# Nanobody mutations at the surface of a DUF2695 protein

The target is a DUF2695 domain-containing protein from Pseudomonadota, possibly just one domain of it. The site combines an acidic helical surface with loops bearing aromatic side chains. The binder is a 122-residue nanobody, numbered sequentially along its chain. All structures here are modeled, and every effect on binding is a prediction drawn from them.

Target sequence: MKTALGSRVAFMKTEDRNRKNAWKAQQRQEAQSAFPLSNVLLESLFQSVETRVENEGCDHTYRFTSGWLSDHQLASTPVLDWLAEHGGFCDCEVVANARDHWEQNK

Starting nanobody: QVQLQESGGGLVQPGGSLRLSCSASGSTSGIKGYGWYRQALGKQRELVANISSKGNTNYIDSVKGRFTISRDNAKNMVYLQMNSLKPEDTAVYFCNALVRDESNPGIQDPYWGQGTQVTVSS

In silico complex, binder last:
């Protein structure tokens, strides 16, 4: 049992840390719930687009992202909307920005 | 169907500031987000910053802490506040909008402004 003022301050700092950690976990869970595809599929998407951009360059459209979606018979709108919300406005930005969002929250 | 017009470029000394503005007109309901890109002489056009419809922002490393993208949805405006400017920031700056196609919502395409010159020189 804590009996001193110093013990109360240490307990209060621990509770502040716990609240911060719970908030961060909630933010990650909310991000995950918005993922439009499984982590396996998102990893495949990002790796495929990165390879194509490295080999062929980006024309600042979604040509490789859209091609991947078509090849996997996946609806474009929910994935493209999610990518654009997280800074992926074209193939190179999908790799640079949206992938970072996914990596931080997967 | 979307037209973009940049303004606010000019000549400034190193360490100075400029604020770029971009006005969007036309069929603006399909805009999913805006970006600022730049192209220096002899180089490829590169992203500087973008901002999503919900206000999420991304910046390239070389401008973080110096540049701020913001938007005013009621006015269909996007801004780039550029502080602590360096000679390396000299470029034509382009406003970009990512627009969902009205006929096929699975298609989202970029629309570009004409560009505004920013020159940072003593």
């Amino acid at each position: 049992m804590k009996t001193a003022l110093g013990s109360r301050v240490a307990f209060m700092k621990t509770e502040d840390r716990n609240r911060k950690n719970a908030w961060k976990a909630q933010q990650r869970q909310e991000a995950q719930s918005a993922f439009p595809l499984s982590n396996v599929l998102l990893e495949s998407l990002f790796q495929s687009v990165e390879t194509r951009v490295e080999n062929e360059g980006c024309d600042h459209t979604y040509r490789f992202t859209s091609g991947w979606l078509s090849d996997h018979q996946l609806a474009s709108t929910p994935v493209l909307d999610w990518l654009a919300e997280h800074g992926g406005f074209c193939d190179c930005e999908v790799v640079a920005n949206a992938r970072d969002h996914w990596e931080q929250n997967k | 169907q979307v037209q973009l017009q940049e303004s606010g470029g000019g000549l400034v000394q190193p360490g100075g500031s400029l604020r770029l503005s971009c006005s969007a007109s036309g069929s603006t309901s399909g805009i999913k987000g805006y970006g600022w890109y730049r192209q220096a002489l002899g180089k490829q056009r590169e992203l500087v910053a973008n901002i999503s419809s919900k206000g999420n922002t991304n910046y390239i490393d070389s401008v973080k802490g110096r540049f701020t993208i913001s938007r005013d949805n009621a006015k269909n405006m996007v801004y780039l506040q550029m502080n602590s400017l360096k000679p390396e920031d000299t470029a034509v700056y382009f406003c970009n909008a990512l627009v969902r196609d009205e006929s096929n919502p699975g298609i989202q395409d970029p629309y570009w402004g004409q560009g505004t010159q920013v020159t940072v020189s003593s």

Initially, the nanobody's CDR2 hydrogen-bonds to target E85, G87 and E93, and its framework also meets E93. CDR3 reaches target T61, Y62, T77, D81 and F89, while K32 in CDR1 forms a salt bridge with D81. Each variant mutates the running best nanobody.

## Loop contacts with target E85, T77 and N97

If G35Q/S52E/N96G were made, binding would probably be severely compromised. Binder S52 gives up its hydrogen bond to target E85, and the nanobody settles in a different pose, with E52 against target H72 and Q73. Q35 and G96 abandon marginal contacts with target F89. Repulsion between E52 and E85 is a plausible cause, though not an isolated one.

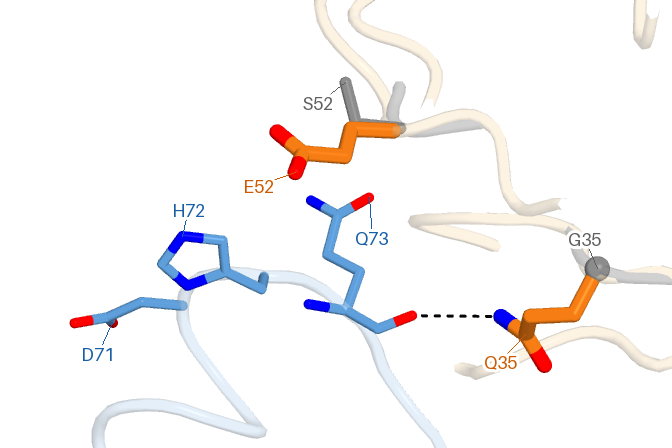
S52E and G35Q near target D71, H72 and Q73, with the old binder laid onto the new pose (old side chains gray, new orange, target blue). Dashes in these pictures mark polar contacts in a single prediction; a bond that most other predictions lack is treated as absent in the text.

Following N56M/P105V/G106K, the target is expected to be bound far more weakly than by the running best. M56 lies against target H86 without the asparagine's hydrogen bonds to E85. In CDR3, V105 loses the backbone bond to target T77, K106 lies on target Y62 and F89, and Q108 leaves Y62. A new bond from binder N104 to T77 apparently cannot compensate.

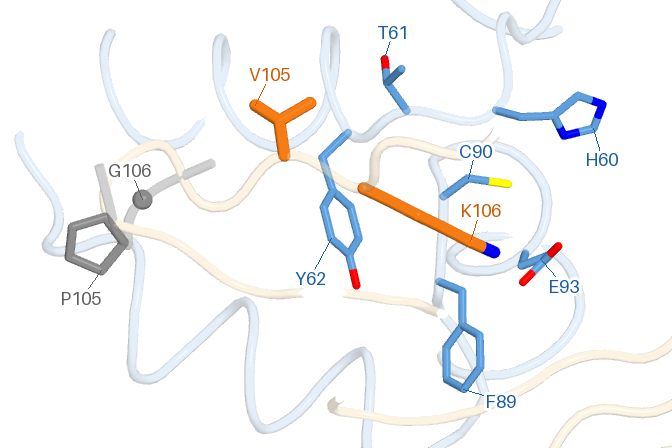
G106K and P105V near target Y62 and F89, with the old binder laid onto the new pose.

Once N58G/P105I is introduced, the nanobody becomes a much weaker predicted binder, with no reliable pose. N58 had rested against target N97, and P105 had bonded to T77 through its backbone. Removing a packing side chain and a loop-stiffening proline could each be costly.

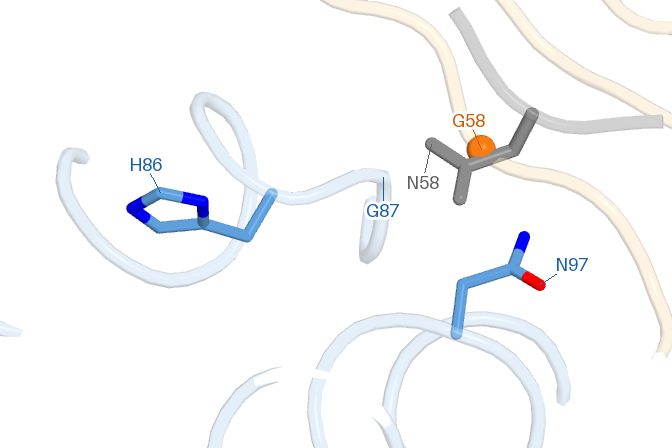
N58G beside target H86, G87 and N97.

## CDR3 beside target Y62 and F89

Under P110H, the computed affinity moves upward. The proline only rested against target T61, whereas histidine packs against F89 and hydrogen-bonds to its backbone. Framework R45 also gains a backbone bond to target H60. A ring that can both pack and hydrogen-bond seems to suit this aromatic loop, and the mutation is carried forward.

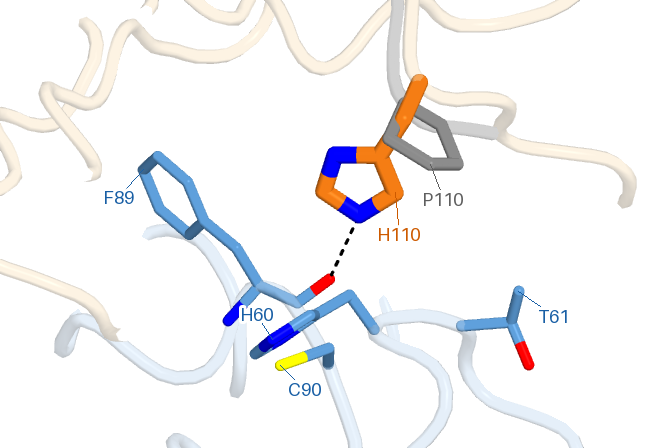
P110H beside target H60, T61 and F89.

Under G30N/K54S/Q108L, predicted affinity goes up. Position 30 has no persistent contact before or after. S54 replaces the lysine's salt bridge to target E85 with a hydrogen bond. L108 forfeits a hydrogen bond to target D81 but packs against L80 as well as Y62. Binder K32 loses its salt bridge, and binder L98 leaves Y62. Nonpolar packing may outweigh these losses, although no mutation is tested alone. All three are retained.

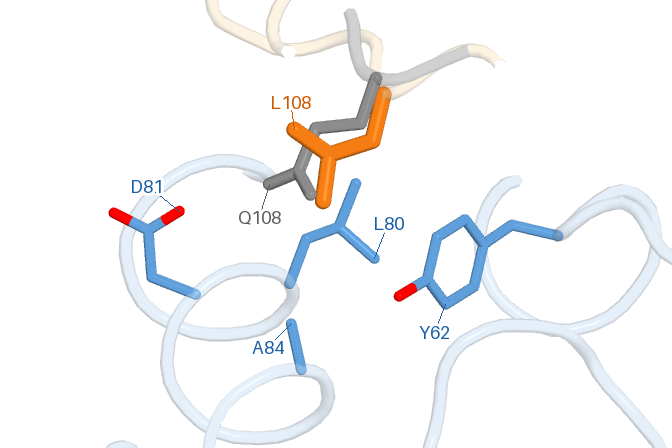
Q108L among target Y62, L80 and D81.

## Around target F89

The N50K/G106R/H110R variant seems, in the model, to bind far less strongly than the running best. No dependable pose emerges. N50 had bonded to target G87 and E93, H110 to the backbone of target H60 and F89, and G106 had only brushed the target. Long cationic side chains may fit these positions poorly despite the site's acidity.

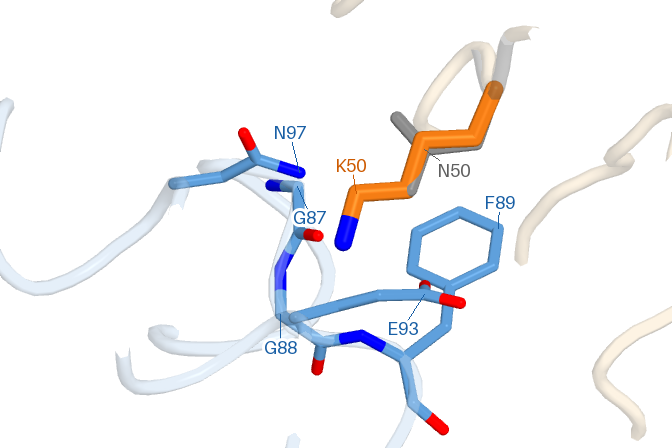
N50K near target G87, F89 and E93, with the variant laid onto the earlier pose.

If Y34I were made, binding would probably be about unchanged. Both side chains merely graze target F89, suggesting that the aromatic ring contributes little. Binder Y37 loses its packing against target H60 at no evident cost, and the running best stands.

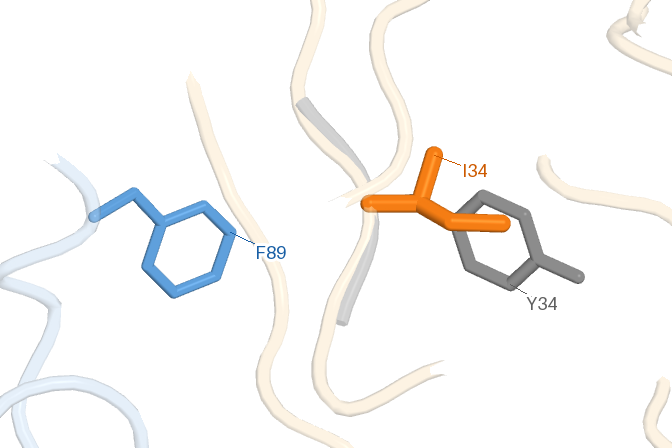
Y34I beside target F89.

Following G33N/Y34G/S53N, far poorer binding is predicted, and the pose is uncertain. The original residues made only glancing contacts, 33 and 34 with target F89 and 53 with target E85. Those contacts do not explain the loss; altered loop shape is one possibility.

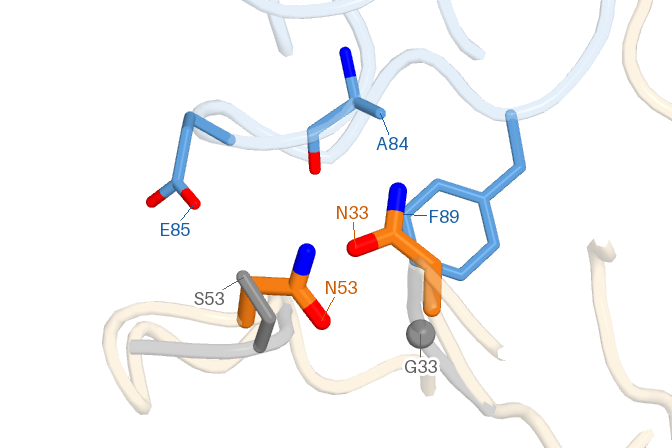
G33N and S53N near target A84, E85 and F89, with the variant laid onto the earlier pose.

With G33Y/S52M/H110Q, the nanobody becomes a far weaker binder in the model and cannot be placed reliably. Tyrosine adds bulk where glycine skimmed target F89, methionine removes the hydroxyl that bonded to target E85, and glutamine replaces the ring against F89. Their effects cannot be separated here.

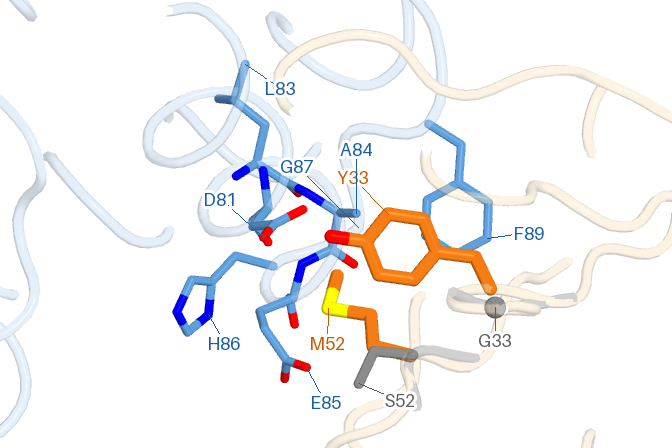
S52M and G33Y near target A84, E85 and F89, with the variant laid onto the earlier pose.

Under N50W/N56Y/N58Q, the predicted affinity moves sharply downward, again without a trustworthy pose. The three asparagines had lined up along target E85, G87, F89, E93 and N97. Larger side chains probably crowd this surface and disrupt the hydrogen bonds from binder positions 50 and 56.

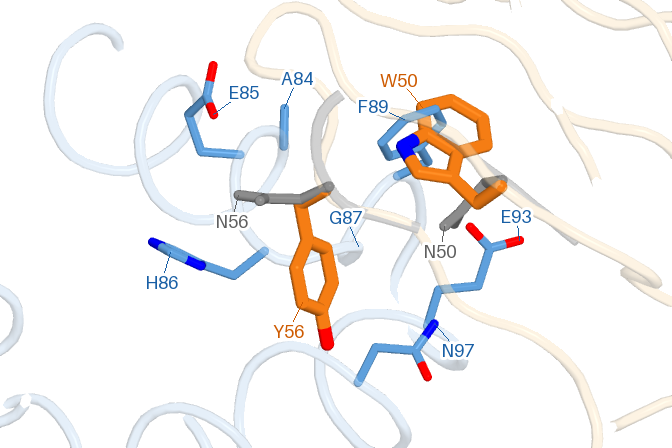
N50W and N56Y near target E85, G87 and E93, with the variant laid onto the earlier pose.

## Along the target helix from S76 to E85

Under S52M alone, computed affinity goes down steeply. Methionine packs against target A84, E85 and F89, and binder W112 picks up target H60. However, the serine's hydrogen bond to E85 disappears, as does the bond from binder N56 to the E85 backbone. Extra packing appears to be a poor substitute for this polar network.

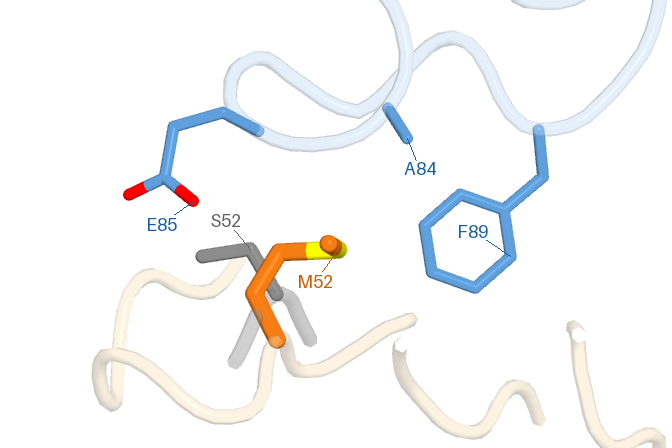
S52M beside target A84, E85 and F89.

The R100T/H110Q variant appears to bind less strongly than the running best, as modeled. R100 had formed a salt bridge with target D81; T100 makes no lasting contact, although binder K32 resumes that pairing. Q110 keeps the bonds to the target H60 and F89 backbones but no longer packs against F89. Binder Y37 and R45 also lose hold of H60. Either mutation could be responsible.

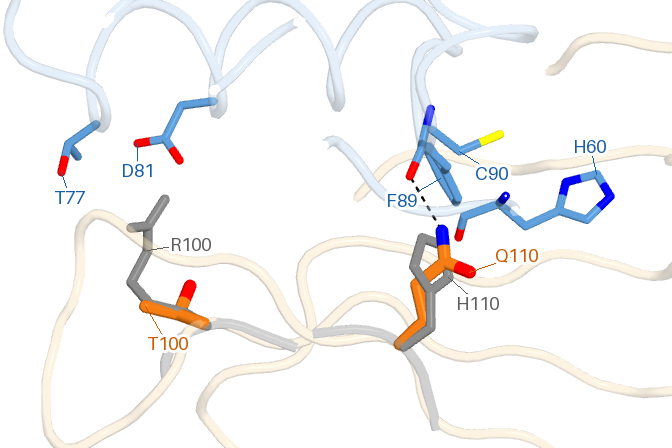
H110Q and R100T near target H60, D81 and F89.

If G33R/S54G were made, binding would probably be badly impaired. No reliable pose is found. Glycine removes the hydroxyl that bonded to target E85, and arginine adds bulk near target F89. Every replacement of binder G33 accompanies a large predicted loss, which suggests limited room, but none is tested alone.

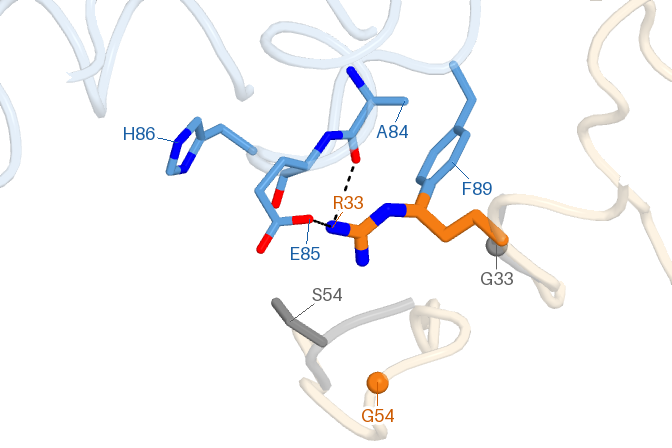
G33R and S54G near target A84, E85 and F89.

Following G106D/L108M, the target is predicted to be bound better than by the running best. G106 only brushed target S76, T77 and L80, whereas D106 packs against S76 and hydrogen-bonds to both the backbone and side chain of T77. M108 preserves the packing against target Y62 and L80. The new bonds are the likelier explanation, but the credit cannot be divided. Both mutations are carried forward.

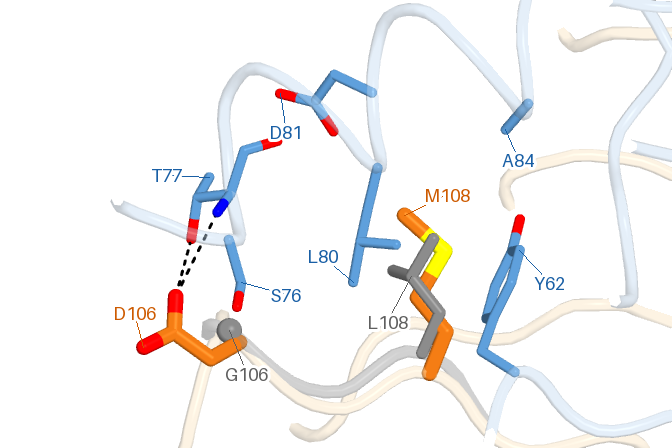
L108M and G106D beside target Y62, S76, T77 and L80.

## CDR2 at target E85

Once S53A is introduced, the nanobody is predicted to bind neither more tightly nor more weakly. Both residues sit at the fringe of target E85, so this hydroxyl seems dispensable. The mutation is not retained.

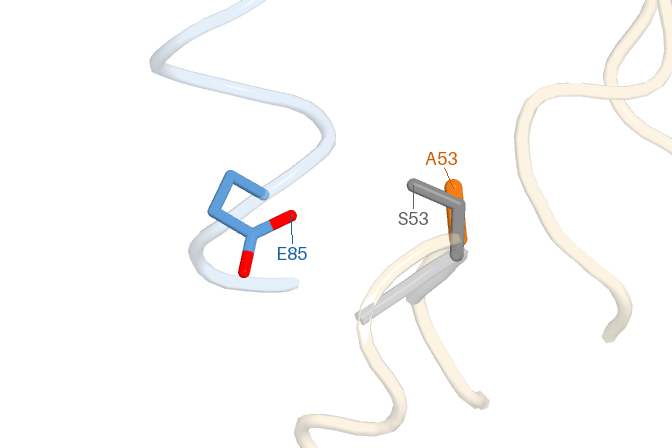
S53A beside target E85.

Under S52R, the computed affinity moves downward. Arginine spreads over target E85, H86, G87 and F89, but bonds to the E85 backbone instead of its carboxylate. Binder N56 loses its own bond to that backbone, while binder N58 gains one to target N97. An opposite charge apparently does not replace the serine's fit.

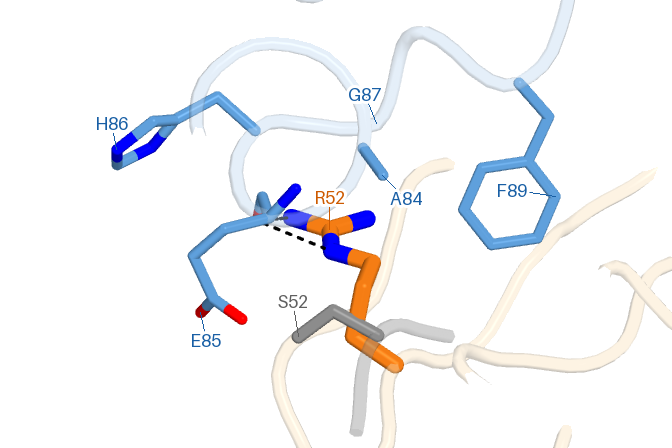
S52R beside target E85, H86, G87 and F89.

Under S52K/N56R/M108N, predicted affinity falls a long way, and no convincing pose remains. Two short hydrogen-bonding partners of target E85 become long and cationic, while the residue covering target Y62 and L80 becomes small and polar. Both patches are plausibly disturbed.

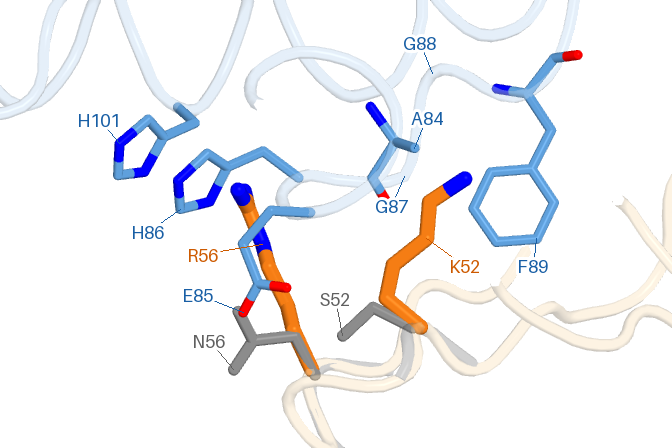
S52K and N56R near target E85, H86 and G87, with the variant laid onto the earlier pose.

In the model, the S52N variant seems to bind less strongly than the running best. Asparagine packs against target E85 and F89 and bonds to the A84 and E85 backbones, but misses the carboxylate. No replacement modeled at position 52 shows that side-chain bond, which may be why serine is preferred.

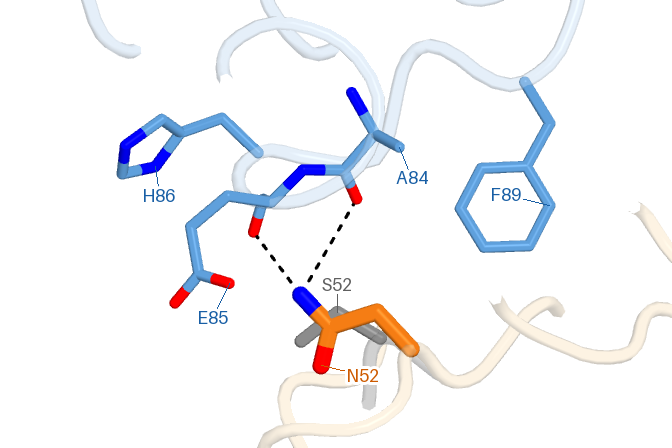
S52N beside target A84, E85 and F89.

## The whole interface

The best design overall carries G30N/K54S/G106D/Q108M/P110H. It has a confidently modeled interface and is predicted to bind far better than the starting nanobody.

Final nanobody: QVQLQESGGGLVQPGGSLRLSCSASGSTSNIKGYGWYRQALGKQRELVANISSSGNTNYIDSVKGRFTISRDNAKNMVYLQMNSLKPEDTAVYFCNALVRDESNPDIMDHYWGQGTQVTVSS

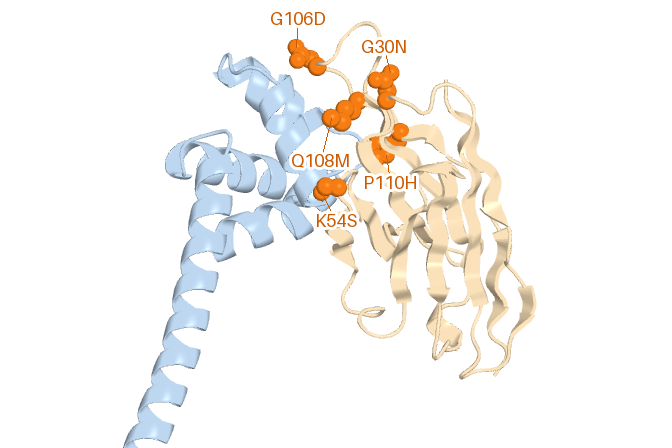
The final complex, with the target pale blue, the binder pale orange and side chains that differ from the start as orange spheres.

The predictions favor short polar side chains in CDR2: S52, S54 and N56 around target E85, and N50 against target G87, F89 and E93. Framework Y37 and L47 also meet E93, and binder N58 rests on target N97. In CDR3, they favor P105 and D106 at target T77, R100 opposite target D81, a nonpolar residue at 108 over target Y62 and L80, and histidine at 110, packing against target F89 and bonding to the backbone of its loop.

Binder positions 34 and 53 tolerate isoleucine and alanine, respectively. The clearest mutation to avoid is replacement of S52. With less certainty, because they appear only in combinations, the predictions also disfavor bulk at 33, 50 and 56, loss of P105, and long cationic side chains at 106 or 110.